Antibody Fv variants against a YCII-related protein from Trebonia

The target, a YCII-related domain-containing protein from Trebonia (possibly just one domain of it): MSKFMILYRAPVSSRDQLANATPEQLEAGAAAWQAWGTKVGYALADLGAPLAHTTHVGAGAAGADGVCGFSVIEAGSADEVDTILDGHPHLQMPGASIEVLEFIPMGDL

The starting antibody Fv: VH: EVQLVESGGGLVQPGGSLRLSCAASGFLLHFTDMNWVRQAPGKGLEWVSYIEYHFGKIYYADSVKGRFTISRDNAKNSLYLQMNSLRAEDTAVYYCARDLFFFFVVRFIAHWGQGTLVTVSS VL: DIQLTQSPSSLSASVGDRVTITCQASQDIDDYLNWYQQKPGKAPKLLIYDATKLRTGVPSRFSGSGSGTDFTFTISSLQPEDIATYYCQQDYDEDTRTFGGGTKVEIK

The two are predicted to dock like this:
Amino acid sequence: MSKFMILYRAPVSSRDQLANATPEQLEAGAAAWQAWGTKVGYALADLGAPLAHTTHVGAGAAGADGVCGFSVIEAGSADEVDTILDGHPHLQMPGASIEVLEFIPMGDL
Amino acid sequence: EVQLVESGGGLVQPGGSLRLSCAASGFLLHFTDMNWVRQAPGKGLEWVSYIEYHFGKIYYADSVKGRFTISRDNAKNSLYLQMNSLRAEDTAVYYCARDLFFFFVVRFIAHWGQGTLVTVSS
Amino acid sequence: DIQLTQSPSSLSASVGDRVTITCQASQDIDDYLNWYQQKPGKAPKLLIYDATKLRTGVPSRFSGSGSGTDFTFTISSLQPEDIATYYCQQDYDEDTRTFGGGTKVEIK
């Protein structure tokens, strides 16, 4: 079993999405995320959180823009990750994407 | 459907202990933020304790700090409140309550149980 | 700790009246304020979240306004089924989830 960091990207920040959403959109989103979390079950190591950009340090940090949240999942393979992410509620937003990063155990570096 | 069922309330003497249980169904309790909220007879709502999913942090109201312990059991999909050194002012209906906290959703206490009565009396 | 002060503690009004309840926070909490209705013998029910957003299925006669420290809850035309106690509650502080003292609403 490996851990995977799931980065949620979107053209609009989580704060702006929340500010501009209708109550119906917010409640539908909550239901969709709850359903996804229940479907994945205990393979979902961390449901995650919405994120906002606060600051960056260093000249090369421009690539961090667009990240609006994260989750952590456990899976046996990248193919299993693809299955877990199929129909993911984040992907219903226009321009949204998911970046998958495998945790490398420190002993393997 | 989401359901929360509290149990374990009853009559107890000052200085005594009780353990409240909250059985959850319709969702995985492990992945949600959970609260205990109490209401003394004829009084307003008082938040008691909160267990945060994301970072596993546990918070208590000052009035119960050091005496009450919130915990959960993922296998039983249940939340607990261990109440020690009970005082007369702890007499209340205790509600188990779930936040709705997912991406692009603001936090609020979305679902409440029916409550369980704790009476602390000599 | 963030303290919430509700006013009034109780009120009595006629069917059809406009009812206004205020909630004042001890510090700026942006719009992280919720309004709950509790009918006698029942658990609380969320009506409004983030100060102004009406939960799905809640009648449009209920509304909320304000931000920062001063918040208002309004029933535009009081109905008999609106007899309840109303509570504000803050979600700004990650450490605590403070409630206001409540406002009991009765029909004359």

The site on the target comprised a helical stretch including Glu27, Trp33 and Gln34, a loop running from Gly41 to Pro50, and strand residues such as Tyr8 and Phe70. All structures and outcomes here were computed, and none was tested experimentally. Antibody numbering is sequential along each chain. Each trial was compared with the incumbent, the best design so far.

Think of the first trial, heavy-chain His30Arg, Thr32Phe and Phe108Pro, as a predicted upgrade to binding, which made it the incumbent. The starting Fv could not be placed reliably on the target, but this variant could. In CDR-H1, Arg30 hydrogen-bonded to the backbone of target Gly41 and Leu44, and Phe32 lay against target Gln34. Pro108 made no lasting contact, so any contribution from CDR-H3's new proline was presumably indirect.

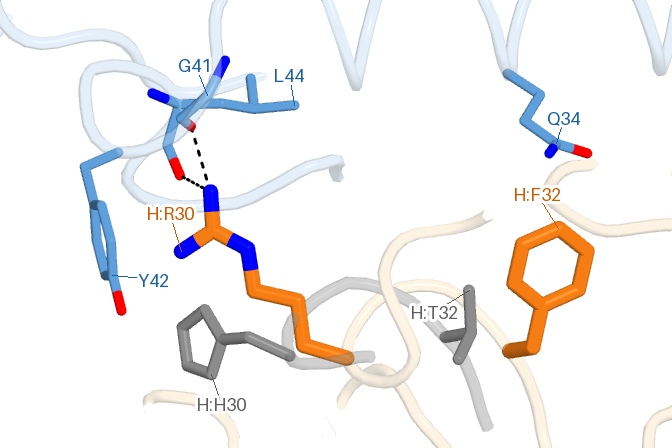
Heavy-chain His30Arg and Thr32Phe near target Gln34, Gly41, Tyr42 and Leu44, with old side chains gray, new ones orange and target residues blue. Each close-up shows one of several predicted models, with close polar atoms joined by dashes; the text goes by what most predictions agree on, which may be fewer bonds.

In trial 2, heavy-chain Phe31Val, Tyr53Arg and Phe102Arg were predicted to be strongly unfavorable. All three original rings had rested on target Leu47, with Phe102 also against target Trp33, and the variant had no dependable pose. Putting two positive charges and a smaller side chain around that leucine probably spoiled a hydrophobic patch.

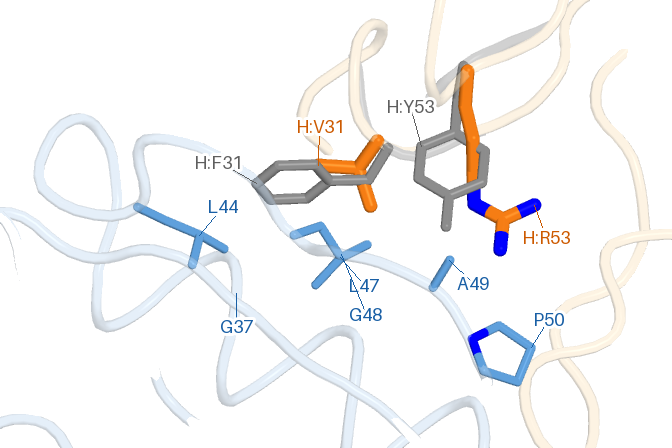
Heavy-chain Phe31Val and Tyr53Arg, laid onto the earlier pose, near target Gly37, Leu44, Leu47 and Gly48.

With heavy-chain Phe102Met and Phe104Tyr swapped in, trial 3 gave a much stronger predicted binder and a new incumbent. Met102 kept the packing on target Trp33 and Leu47 but let go of Gln34. Tyr104 only grazed target Leu26 and Pro50, whereas phenylalanine had packed on the proline. Meanwhile light-chain Tyr49 gained packing and a hydrogen bond with target Glu27. Flexible methionine may have let the Fv settle better, though neither replacement was tested alone.

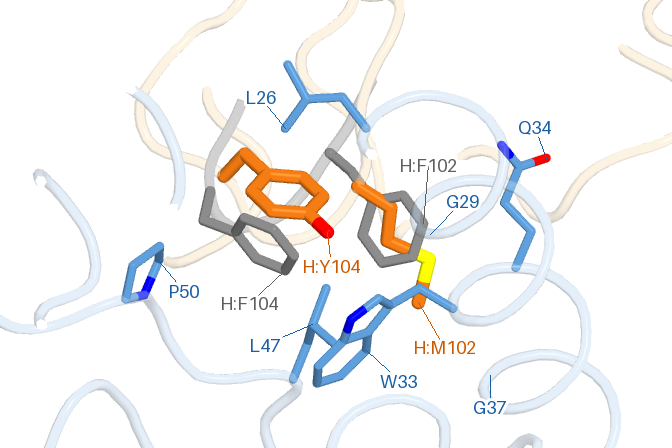
Heavy-chain Phe102Met and Phe104Tyr near target Leu26, Trp33, Gln34, Leu47 and Pro50.

Trial 4, heavy-chain Phe31Asn and His54Phe, was a downgrade in predicted binding. Asn31 hydrogen-bonded to the backbone of target Leu44 and Leu47, but Phe54 could not keep the histidine's hydrogen bond to target Asp46. The pose shifted, bringing CDR-H1 against target Tyr42 while heavy-chain Phe32 came away from target Gln34.

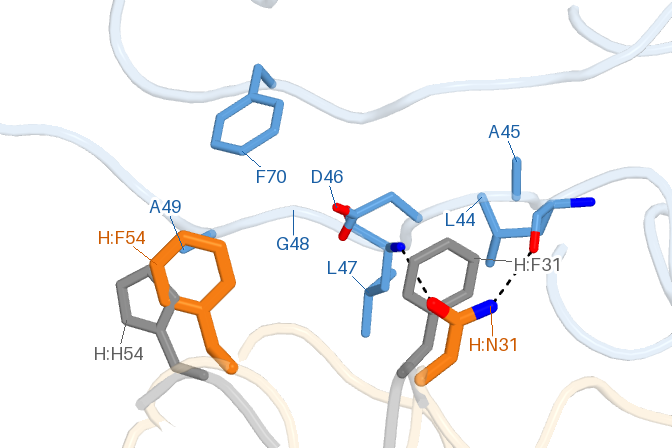
Heavy-chain Phe31Asn and His54Phe near target Leu44, Asp46, Leu47 and Phe70, with the old binder laid onto the new pose.

In trial 5, heavy-chain Tyr53His, Phe101Asp and Tyr104Phe were favorable for predicted binding, and all were carried forward. The restored Phe104 packed on target Leu18, Trp33 and Pro50, a nonpolar setting well suited to a plain ring. The other two positions gave up contact: His53 merely brushed target Leu47, and Asp101 kept target Ala30 but lost Leu26 and Glu27. Heavy-chain His54 moved its hydrogen bond from target Asp46 to the Gly48 backbone. Better seating of residue 104 is a plausible, though unisolated, source of the gain.

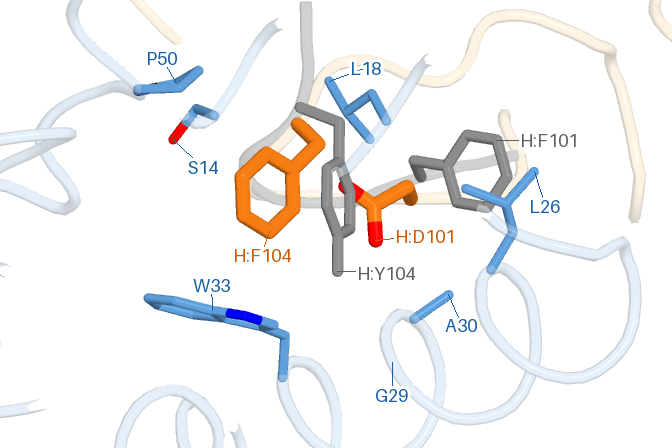
Heavy-chain Tyr104Phe and Phe101Asp near target Leu18, Leu26, Ala30, Trp33 and Pro50.

Swapping in heavy-chain His54Phe and Leu100Phe for trial 6 left a far weaker predicted binder. Phe54 touched target Gly48 but could not hydrogen-bond to it. Phe100 added target Ala30 to the leucine's contact with Glu27, yet heavy-chain Phe103 and Phe104 lost target Tyr8 and Pro50, respectively. The larger rings may have displaced CDR-H3.

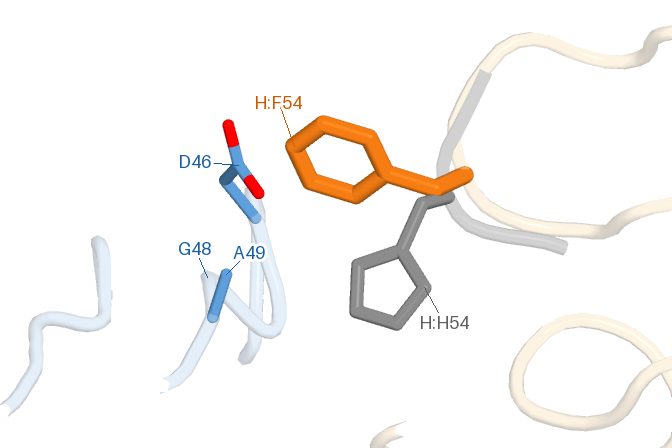
Heavy-chain His54Phe near target Asp46, Gly48 and Ala49.

Trial 7, heavy-chain Phe104Ser with light-chain Leu54Tyr and Arg55Lys, amounted to a large predicted downgrade. Serine kept none of the ring's packing on target Leu18, Trp33 and Pro50. In the light chain, Tyr54 remained marginal and Lys55 formed a salt bridge with target Glu27, which probably could not repay the lost hydrophobic burial.

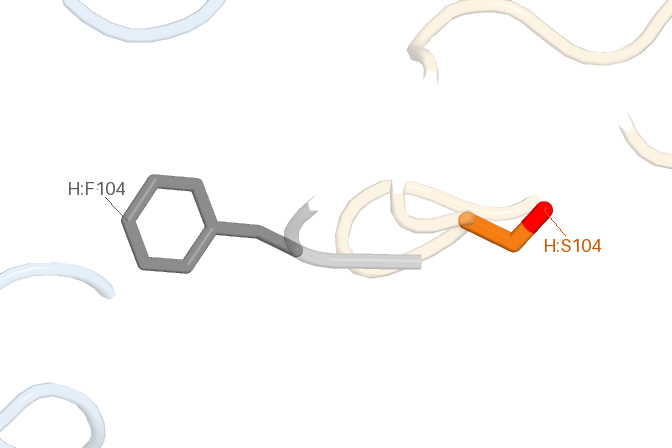
Heavy-chain Phe104Ser, with the old binder laid onto the new pose and no target residue near enough to be drawn.

For trial 8, heavy-chain Phe31Trp with light-chain Lys53Met and Arg55Lys was computed to be very unfavorable. Trp31 kept target Leu44 and Leu47 but traded Gly37 for Asp46. Light-chain Met53 kept target Pro23 but traded Leu26 for Thr22, and the salt bridge from Lys55 to target Glu27 reappeared. These modest changes do not readily explain so large a loss.

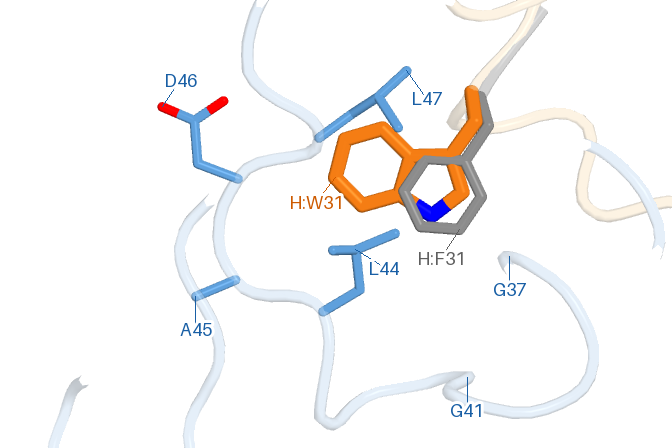
Heavy-chain Phe31Trp near target Gly37, Leu44, Asp46 and Leu47.

Heavy-chain Asp101Phe and Met102Phe with light-chain Arg55Met, in trial 9, produced a much weaker modelled binder. Phe101 reached only target Ala30, as aspartate had, and light-chain Met55 stayed peripheral. Phe102 lost the methionine's hold on target Trp33 and Leu47, while heavy-chain Phe27 and Arg98 lost target Gln34. Phenylalanine had packed well at 102 earlier, so its fit apparently depended on its neighbors.

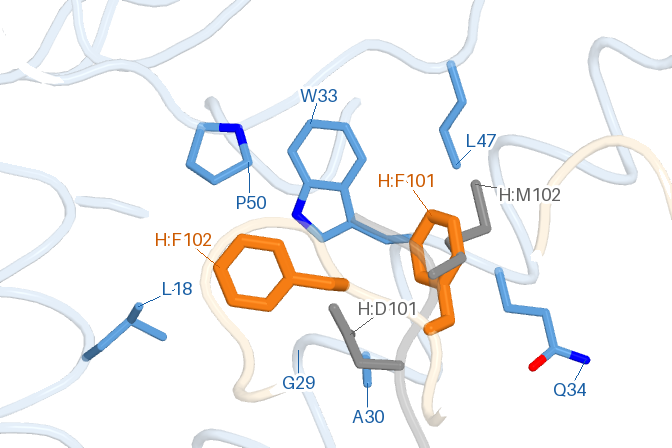
Heavy-chain Met102Phe and Asp101Phe near target Ala30, Trp33, Gln34 and Leu47.

Think of trial 10, heavy-chain Gly26Met and Phe103Leu with light-chain Tyr49Gln, as a steep drop in expected binding. No reliable pose remained. Gly26 had made a backbone hydrogen bond to target Gln34, Phe103 had sat among target Tyr8, Trp33, Leu47, Ala49 and Pro50, and Tyr49 had both packed and hydrogen-bonded along target Pro23 to Glu27. With three anchors altered at once, the loss cannot be assigned to one.

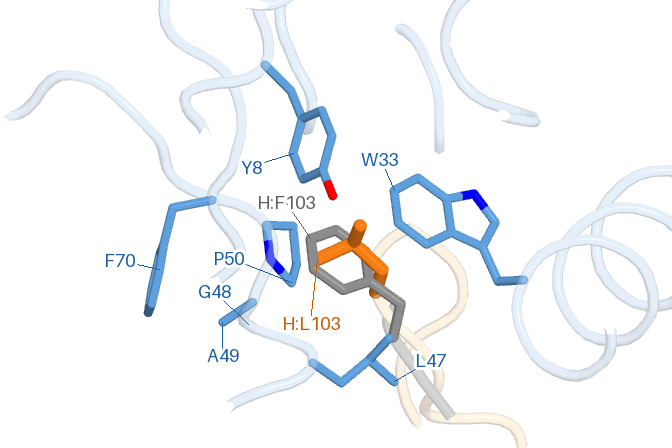
Heavy-chain Phe103Leu near target Tyr8, Trp33, Leu47, Ala49 and Pro50.

Trial 11 revisited heavy-chain Phe31Asn and His54Phe on the newer incumbent, and the prediction was strongly unfavorable. Asn31 only skimmed target Gly37, Leu44 and Leu47, where the ring had packed. Phe54 lay on target Gly48, Ala49 and Phe70 without the histidine's hydrogen bond, and heavy-chain Phe104 slipped off target Leu18 and Trp33.

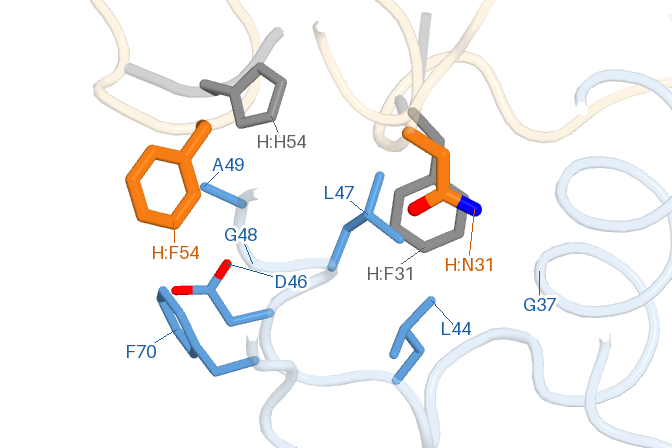
Heavy-chain His54Phe and Phe31Asn near target Gly37, Leu44, Leu47, Gly48, Ala49 and Phe70.

With heavy-chain Phe31Asn and Phe55Asn, the trial 12 variant was predicted to bind much like the incumbent, which stayed. Asn31 again made only glancing contact, neither residue at 55 engaged the target, and heavy-chain Arg30 regained hydrogen bonds to the backbone of target Gly41 and Leu44. Asparagine could thus be tolerated at 31, pointing to His54Phe as the likelier culprit in trials 4 and 11.

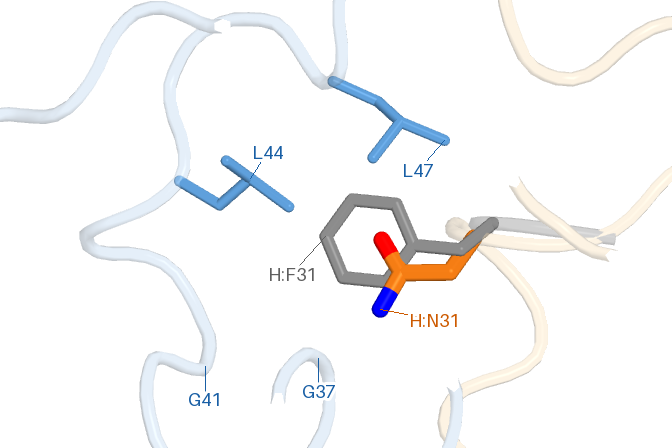
Heavy-chain Phe31Asn near target Gly37, Gly41, Leu44 and Leu47.

Trial 13, heavy-chain Phe27Tyr, Met102Tyr and Phe103Trp, was a major downgrade to predicted binding. Tyr27 stayed on target Gln34, but Tyr102 lost target Trp33. Trp103 spread to target Gly48 and Gly69 while leaving Leu47, and neighboring Phe104 lost target Pro50. The extra bulk may have crowded CDR-H3.

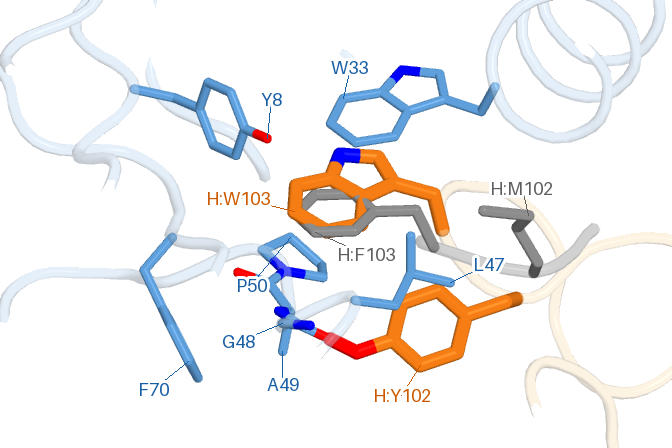
Heavy-chain Phe103Trp and Met102Tyr near target Tyr8, Trp33, Leu47, Gly48 and Pro50.

In trial 14, heavy-chain Arg98His and Phe103Arg with light-chain Lys53Phe were highly unfavorable in the prediction. The shorter His98 lost the hydrogen bond to target Gln34, and light-chain Phe53 kept target Pro23 but not Leu26. Arg103 retained only target Trp33, and Phe104 came off target Trp33 and Pro50. A charge was probably ill suited to this nonpolar pocket.

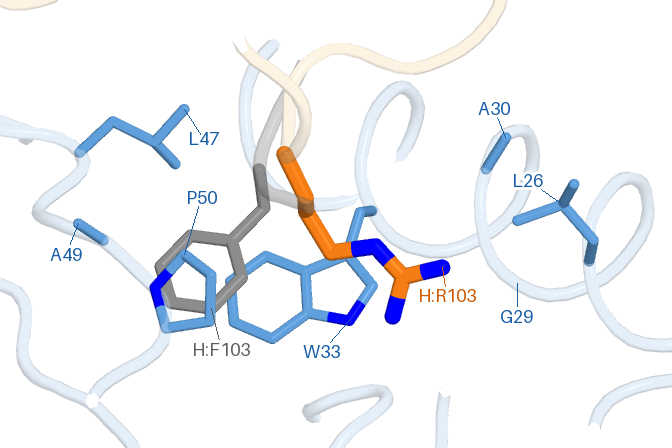
Heavy-chain Phe103Arg near target Trp33, Leu47, Ala49 and Pro50.

Swapping in heavy-chain Arg30Lys and Phe32Tyr for trial 15 left predicted binding about the same, and the incumbent was kept. Lys30 made no persistent contact, but arginine had only brushed target Tyr42, Leu44 and Ala45. Tyr32 lay on target Gln34 as phenylalanine had.

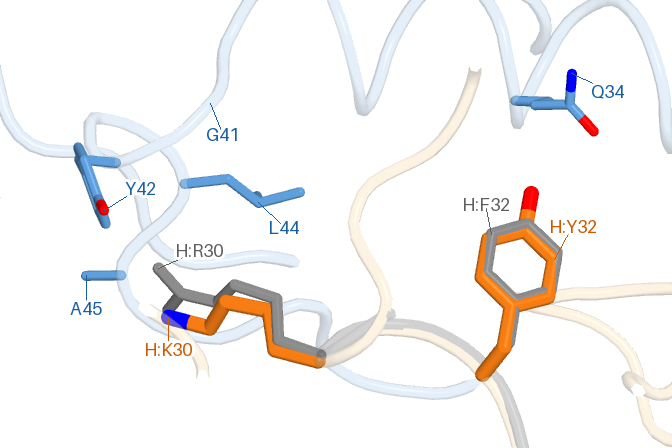
Heavy-chain Arg30Lys and Phe32Tyr near target Gln34, Tyr42, Leu44 and Ala45.

The best design was that of trial 5, predicted to bind far better than the start, although its interface was modelled with only moderate confidence. It carried heavy-chain His30Arg, Thr32Phe, Tyr53His, Phe101Asp, Phe102Met and Phe108Pro.

Its sequence: VH: EVQLVESGGGLVQPGGSLRLSCAASGFLLRFFDMNWVRQAPGKGLEWVSYIEHHFGKIYYADSVKGRFTISRDNAKNSLYLQMNSLRAEDTAVYYCARDLDMFFVVRPIAHWGQGTLVTVSS VL: DIQLTQSPSSLSASVGDRVTITCQASQDIDDYLNWYQQKPGKAPKLLIYDATKLRTGVPSRFSGSGSGTDFTFTISSLQPEDIATYYCQQDYDEDTRTFGGGTKVEIK

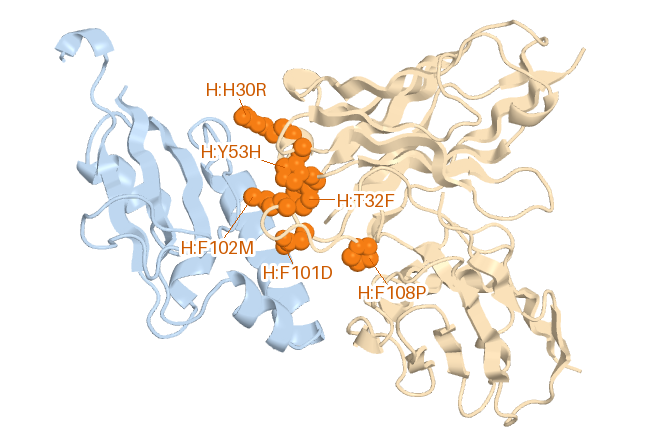
The whole final complex, with the target pale blue, the binder pale orange and side chains differing from the start as orange spheres.

Since every trial combined replacements, the preferences at single positions remain inferences. The predictions favored a hydrophobic CDR-H3 tip, with flexible Met102 beside Phe103 and Phe104, covering target Trp33, Leu47 and Pro50 and reaching Tyr8 and Leu18. Around it they favored heavy-chain His54 hydrogen-bonding to the target loop, and target Gln34 held by heavy-chain Arg98, the Gly26 backbone and rings at 27 and 32. Light-chain Tyr49, Lys53 and Thr56 covered target Pro23 to Glu27, with the tyrosine supplying both a ring and a hydroxyl. Heavy-chain positions 30, 31, 32 and 55 allowed some variation. The predictions argued against charges at heavy-chain 102 or 103, resizing Phe103, shrinking Phe104, putting phenylalanine at heavy-chain 54, or counting on a salt bridge to target Glu27 to offset lost packing.